Side-chain changes in a nanobody against THEP1

The target was the nucleoside-triphosphatase THEP1 from Metallosphaera sedula. The site on it was a patchwork of helices and loops, with charged residues set among aliphatic and aromatic ones, and it included a stretch near the N-terminus. The binder was a 121-residue nanobody (VHH). All structures and binding outcomes here were predicted by computer, not measured.

Target sequence: MQNSPWFKENPLRLFITGRPGVGKTTLIKGLVSELRELKIAGFYTEEVRERGERTGFLFVVIGDGSCPLASTKPIGKERVGRYFVVDSLTLLPQVKQRLEVADLVIMDEIGPMEKKIGDLWKLIQGVLSSNKPVVASVHRSMNIEGKRYELTPVNRDRVREDILNEIRRYFGTKQDTFSL

Starting nanobody: EVQLVESGGGLVQPGGSLRLSCAASGFTISNYPMSWVRQAPGKGLEWIGRIWAGGITKYNPSLKSLVTISRDNSKNTLYLQMNSLRAEDTATYYCATEIHDFFTGTATEYWGQGTTVTVSS

The two are predicted to dock like this:
């Protein structure tokens, strides 16, 4: 019965692209707050700043804590630009556990830094090859198959509404607004 | 070991009602999406609906008014309530799930053996 067309729906794949700072993380966090009826798992990437200057990034596990992802200090062997990327993530086991039981997976961001962390990248590829529904922000350098939304300052509300409608249609959460 | 066992099938008259059960063991049903599927004699598999881990339900639009999916997490049991049954609802009914193991990178479908419902005068 594996790969039966009736059981294997085309999994939800919604990707948000856009310039740095356009509001991708803000949009994704808003989606999570609107979809409290779903078990959501995944991660955010958040900036670390010192005196207004970006010095690194945190890996933030949804429903859990955070750990370093990258830094201008040599916290790992691999580099993306001026940032050293950690060799491994201390919270990766926690995100793996939550992903197993999630209805919806959030990944912010699928990008060059995440790709440099071997076990995180393997996890990301595993999720994308699975039937788990995914909403993710995707770095412009990444070529990943899925429906893409280019986020701009003028289309944020429309993009958010369109993504919410697609998610709710996929999960069946809005009886009066659900088009068959 | 993961097991799904359907029960509650049998003979019912047209217009009648029936509640099927799916007893699960080896995993917690509230952690995974669960589906009901049926197969009429000589026909392909037809998806009936799904309950997501968070408790939301989604139904095949053609069956939506006739079926309700629920679960009792304390009994680790999934239910399918069927009403206003018709001859075309005669089928073997299965529950199923897919369990991912992101440590090993595998996904496995689990199915029950099925329970047969016959709608006949």
């Amino acid at each position: 019965m594996q790969n039966s067309p009736w059981f294997k729906e085309n999994p939800l794949r919604l990707f948000i692209t856009g310039r740095p700072g356009v509001g991708k993380t803000t949009l994704i966090k808003g989606l999570v707050s609107e979809l409290r009826e779903l078990k959501i798992a995944g991660f955010y990437t958040e900036e670390v700043r010192e005196r207004g200057e970006r010095t690194g990034f945190l890996f933030v596990v949804i429903g859990d804590g955070s750990c370093p992802l990258a830094s201008t200090k040599p916290i790992g062997k691999e580099r993306v630009g001026r940032y050293f990327v950690v060799d491994s993530l201390t919270l990766l086991p926690q995100v793996k556990q939550r992903l197993e039981v999630a209805d919806l997976v959030i990944m912010d961001e699928i990008g060059p830094m995440e790709k440099k962390i071997g076990d995180l990248w393997k996890l990301i590829q595993g999720v994308l090859s699975s039937n788990k529904p995914v909403v993710a922000s995707v770095h412009r350098s990444m070529n990943i198959e899925g429906k893409r939304y280019e986020l701009t300052p003028v289309n944020r509300d429309r993009v958010r509404e369109d993504i919410l409608n697609e998610i709710r249609r996929y999960f069946g959460t809005k009886q009066d607004t659900f088009s068959l | 070991e993961v097991q799904l066992v359907e029960s509650g099938g049998g003979l019912v008259q047209p217009g009648g009602s029936l509640r099927l059960s799916c007893a699960a063991s080896g995993f917690t049903i509230s952690n995974y999406p669960m589906s009901w599927v049926r197969q009429a004699p000589g026909k392909g598999l037809e998806w009936i609906g799904r309950i997501w881990a968070g408790g939301i339900t989604k139904y095949n639009p053609s069956l939506k008014s006739l079926v309700t999916i629920s679960r009792d997490n304390s009994k680790n049991t999934l239910y399918l309530q069927m009403n206003s049954l018709r001859a075309e609802d005669t089928a073997t009914y299965y529950c199923a799930t897919e369990i991912h193991d992101f440590f090993t990178g595998t996904a496995t479908e689990y199915w029950g053996q099925g329970t047969t419902v016959t709608v006949s005068s």

Numbering runs sequentially along each chain and follows no antibody scheme. At the start, the binder's CDR1 met target Lys39 and Val101, while CDR2 reached target Glu9, Glu37 to Lys39, Asp103, Pro133 and Tyr170 to Thr173. CDR3 lay along target Ser130 to Lys132, with binder Phe102 nestled against target Leu99, Leu123 and Val127. Each trial was built on, and compared with, the best design so far.

Consider first Ala107Ser in CDR3, which left predicted binding about where it was. The alanine had no consistent target contact, and the serine only grazed target Ser130. A hydroxyl at the fringe of the site apparently had little to offer, and it was not kept.

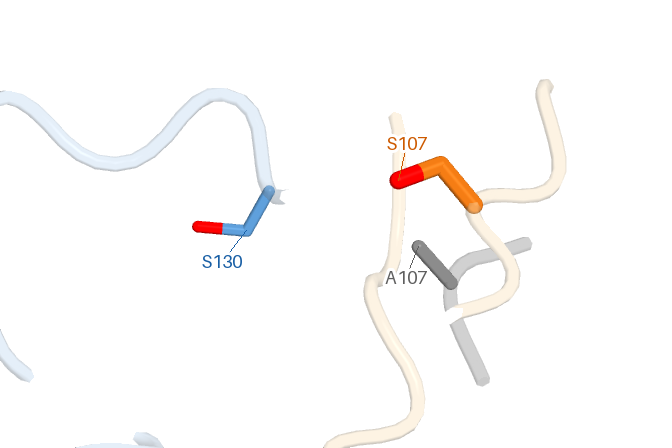
Ala107Ser near target Ser130, with the old side chain in gray, the new one in orange and the target in blue. Here and below, any dashes link polar atoms that lie close in one sampled model; the text follows the consensus of the predictions, so the two can differ.

The Glu98Gln substitution, also in CDR3, was neutral for computed affinity. Glutamate had hydrogen-bonded to target Asn131, and glutamine did the same while also touching target Phe7. That bond evidently did not require a charge. The starting design stayed in place.

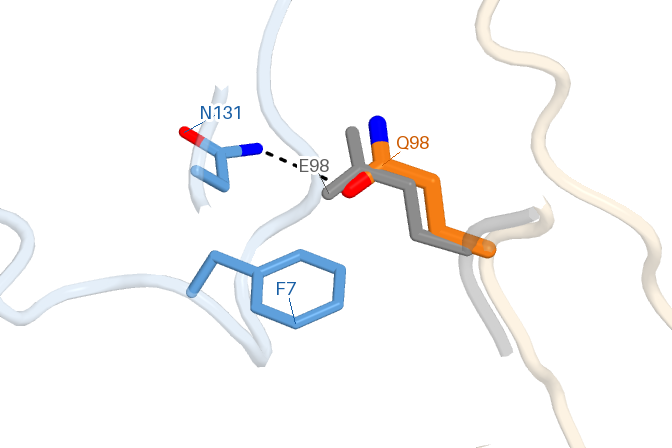
Glu98Gln with target Phe7 and Asn131.

The Arg50Tyr variant was one to drop, as it was predicted to bind worse. This CDR2 arginine had formed a salt bridge with target Glu9. Tyrosine leaned on target Trp6 instead, and the nanobody shifted on the target. The likely lesson was that a new aromatic contact could not replace a charge pair that helped position the binder.

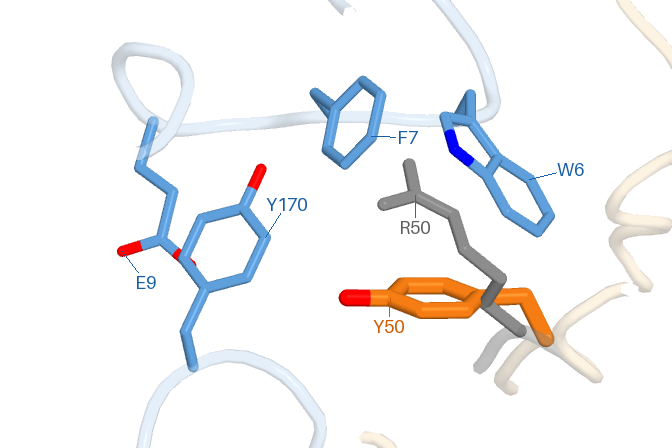
Arg50Tyr with target Trp6, Phe7, Glu9 and Tyr170.

The Asn31Leu variant was expected to lose affinity and was set aside. In CDR1, the asparagine had both hydrogen-bonded to target Lys39 and rested against target Val101. Leucine, similar in size but with no side-chain oxygen, kept only the valine contact, which pointed to the missing hydrogen bond as the cost.

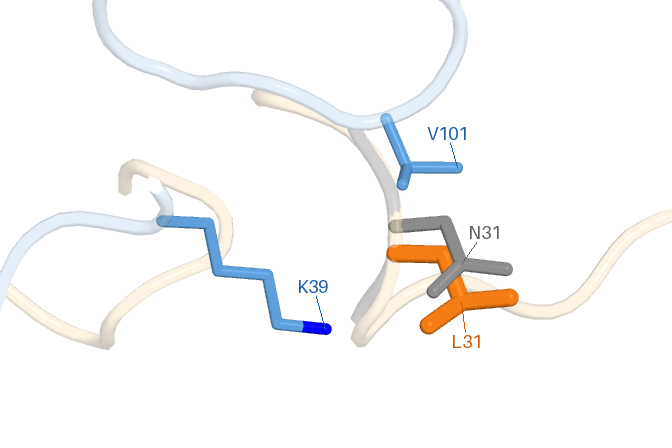
Asn31Leu with target Lys39 and Val101.

Against the target, Asn31Trp probably made for a worse binder, though this prediction was less certain. Like leucine, tryptophan touched target Val101 but could not accept a hydrogen bond from Lys39. The backbone bond from binder Ser30 to that lysine disappeared too. More hydrophobic surface seemed a poor substitute for a polar partner, and the asparagine stayed.

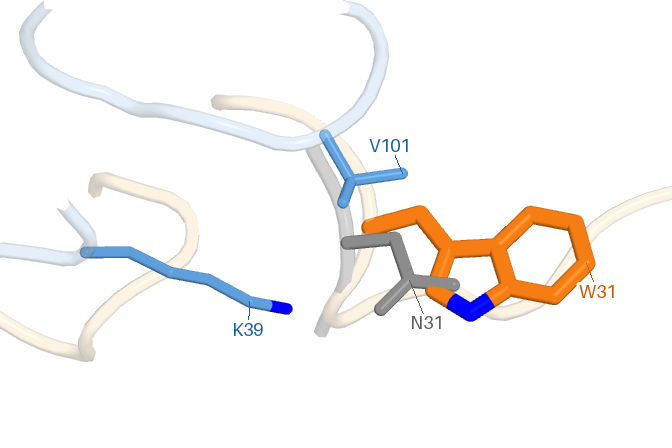
Asn31Trp with target Lys39 and Val101.

His100Tyr in CDR3 made no real difference to modelled binding. Tyrosine kept the histidine's contacts with target Ser130 and Lys132 and added a hydrogen bond to the backbone of target Asn131. Meanwhile, binder Glu98 lost its own bond to Asn131, so one interaction may simply have replaced another. The change was not adopted.

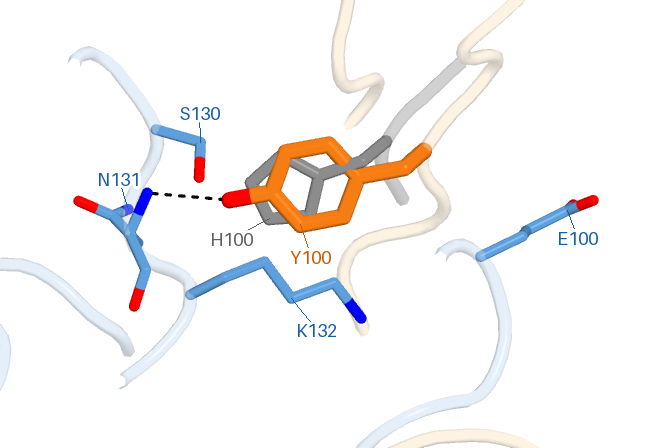
His100Tyr with target Glu100, Ser130, Asn131 and Lys132.

Consider next Ser30Asp/Glu109Met, which worsened predicted binding and was discarded. In CDR1, aspartate preserved the serine's backbone hydrogen bond to target Lys39. In CDR3, the glutamate had lacked a stable partner, whereas methionine reached target Pro5 and Trp6. These contacts did not explain the decline, and neither change was tested alone, so neither could be blamed.

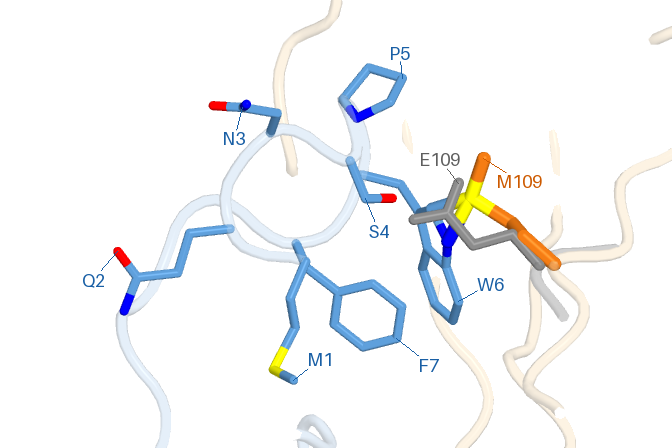
Glu109Met with the target's N-terminal residues, Met1 to Phe7.

The Phe103Gln substitution enhanced predicted affinity and gave a new best design so far. This CDR3 phenylalanine had only brushed target Lys96 and Glu100, while glutamine settled against Lys96. A flexible polar side chain plausibly suited this charged helix surface better than an aromatic ring with little to rest on.

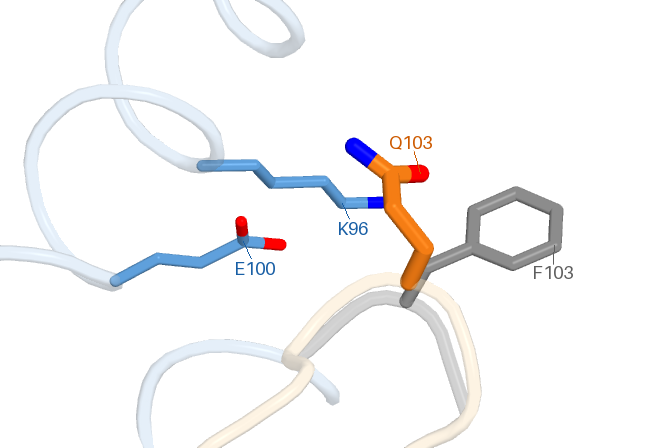
Phe103Gln with target Lys96 and Glu100.

The Trp52Leu variant, made on the Gln103 design, was a clear drop, with far worse computed binding. The CDR2 tryptophan had spanned target Asp103, Pro133, Tyr170 and Phe171 and hydrogen-bonded to the Phe171 backbone. Leucine touched only Asp103 and Phe171, the binder moved, and the bond between binder Asn31 and target Lys39 broke. The indole appeared to be an anchor, offering a broad flat face and a hydrogen-bond donor that leucine lacks.

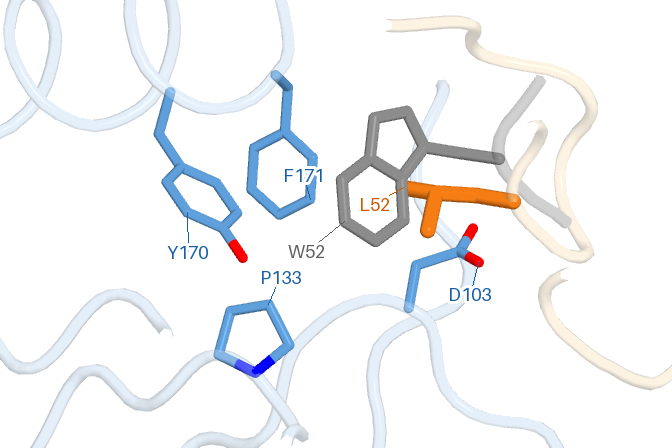
Trp52Leu with target Asp103, Pro133, Tyr170 and Phe171.

The Gln103Ser/Thr106Ser variant was predicted to gain a little affinity, and both CDR3 changes were carried forward. Ser103 only skimmed target Lys96 and Glu100, giving up the glutamine's firmer contact with the lysine, and position 106 had no lasting target contact before or after. Elsewhere, binder Tyr32 met target Val101, and binder Arg50 bonded to the backbone of target Phe7. The local contacts did not account for the gain, and it could not be assigned to either serine.

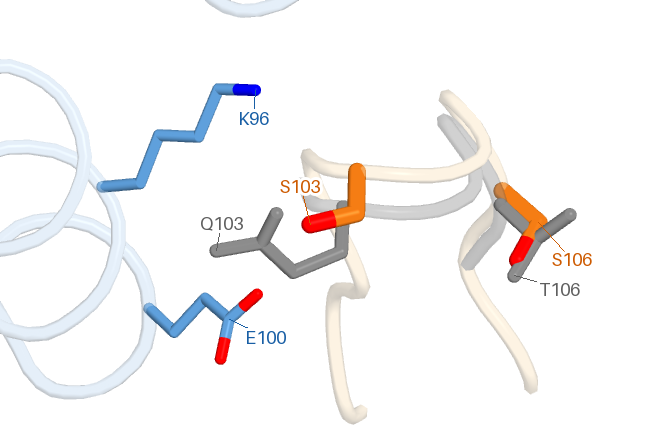
Gln103Ser/Thr106Ser with target Lys96 and Glu100.

Against the target, Glu98Ile made for an essentially unchanged binder in the prediction. Isoleucine gave up the hydrogen bond to target Asn131 but lay against that residue and target Trp6, so packing may have compensated. Together with the earlier glutamine, this suggested a tolerant position. Glutamate was retained.

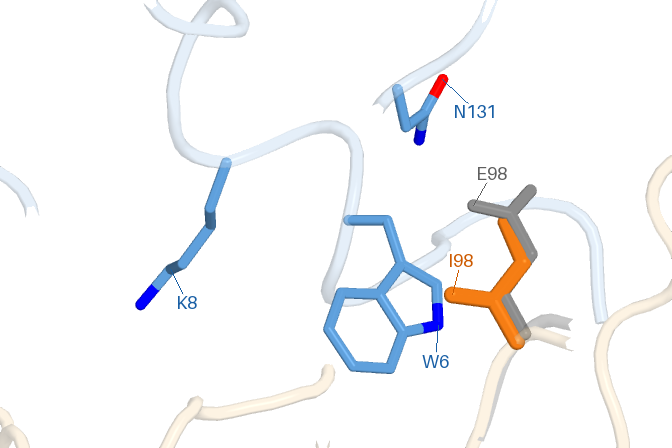
Glu98Ile with target Trp6, Lys8 and Asn131.

Lys58Met in CDR2 impaired modelled binding and was rejected. The lysine had formed a salt bridge with target Glu9 and a hydrogen bond to the backbone of target Tyr170, while lying along Tyr170 to Gly172. Methionine touched target Phe7, Phe171 and Gly172 but made neither polar link. Since the two side chains have similar reach, the charged amino group was probably what mattered.

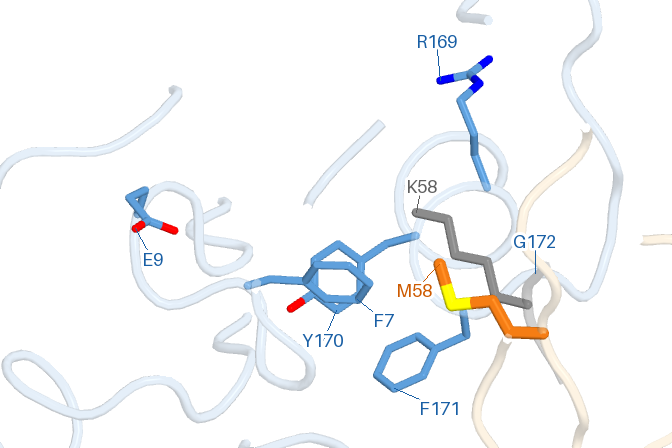
Lys58Met with target Phe7, Glu9 and Arg169 to Gly172.

Consider Asn31Asp, which left predicted binding about the same and was not taken up. Aspartate turned the hydrogen bond with target Lys39 into a salt bridge and stayed against target Val101. Set beside leucine and tryptophan, it suggested that this CDR1 position needed an oxygen for the lysine, with no clear bonus for a full charge.

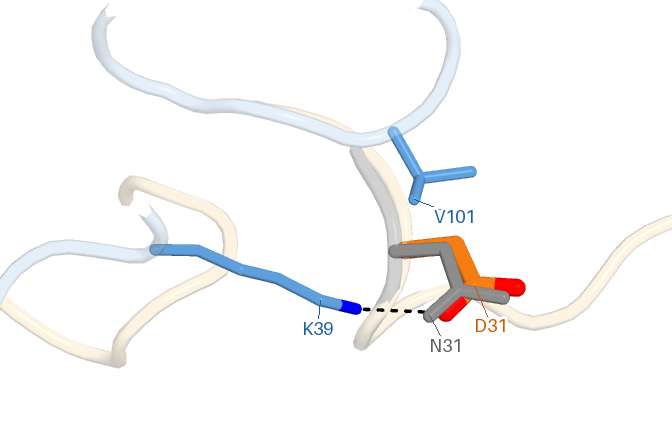
Asn31Asp with target Lys39 and Val101.

The Asp101Asn substitution in CDR3 was neutral with respect to computed affinity. The aspartate had sat close to target Glu100, another negative charge, and asparagine removed that pairing while making only glancing contact. Any repulsion may have been weak to begin with, as is common between surface charges. The best design so far kept its aspartate.

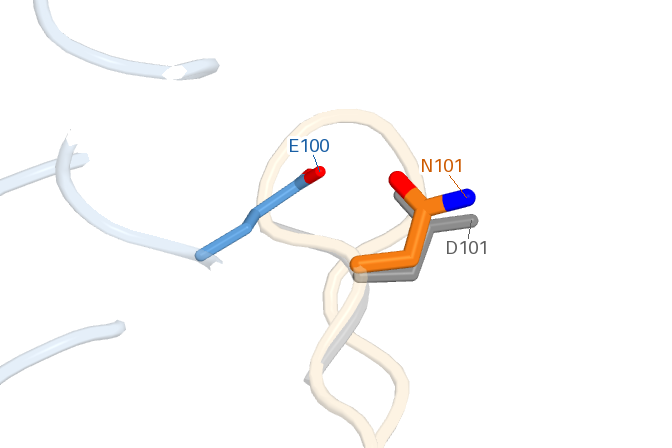
Asp101Asn with target Glu100.

The Gly105Asn variant was a keeper, predicted to bind slightly better. Glycine had made no steady contact from this part of CDR3. Asparagine hydrogen-bonded to the backbone of target Lys122 and rested on target Gly126. A glycine in a helix leaves the nearby backbone accessible, which may be why a short amide fitted. Elsewhere, binder Glu109 gained a hydrogen bond to target Ser4, while binder Arg50 lost its bond to the target Phe7 backbone.

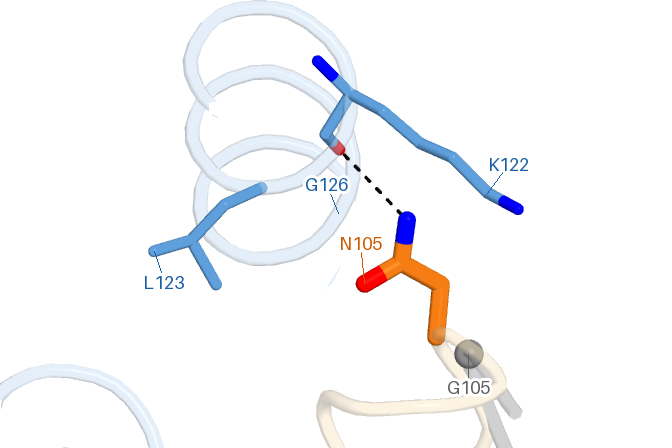
Gly105Asn with target Lys122, Leu123 and Gly126.

That design was the best overall. It differed from the start by Phe103Ser/Gly105Asn/Thr106Ser, all in CDR3. Its predicted binding was far better than that of the starting nanobody, and its interface was modelled with confidence.

Final nanobody: EVQLVESGGGLVQPGGSLRLSCAASGFTISNYPMSWVRQAPGKGLEWIGRIWAGGITKYNPSLKSLVTISRDNSKNTLYLQMNSLRAEDTATYYCATEIHDFSTNSATEYWGQGTTVTVSS

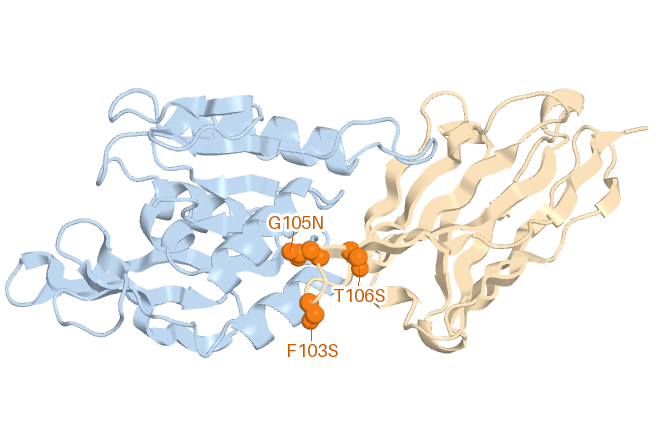
The whole final complex, with the target in pale blue, the binder in pale orange and the side chains that differ from the start as orange spheres.

For this target, the predictions favored a binder anchored through CDR2, with tryptophan at 52 against target Pro133, Tyr170 and Phe171, and positive side chains at 50 and 58 on the side facing target Glu9. At binder position 31 they favored asparagine or aspartate as a partner for target Lys39. Binder Phe102 occupied the hydrophobic patch around target Leu99, Leu123 and Val127 in both the starting and final designs, although no trial tested it. Beside it, the predictions preferred polar residues: glutamine or serine at binder position 103, the serine tested only together with Ser106, and asparagine at 105 to reach the target's helix backbone.

Binder positions 98, 100, 101 and 107 tolerated the replacements tried, without predicted benefit. The changes to avoid, by these predictions, were swapping Trp52 for a smaller aliphatic residue, trading the polar links at 31, 50 or 58 for hydrophobic contact, and the combination Ser30Asp/Glu109Met.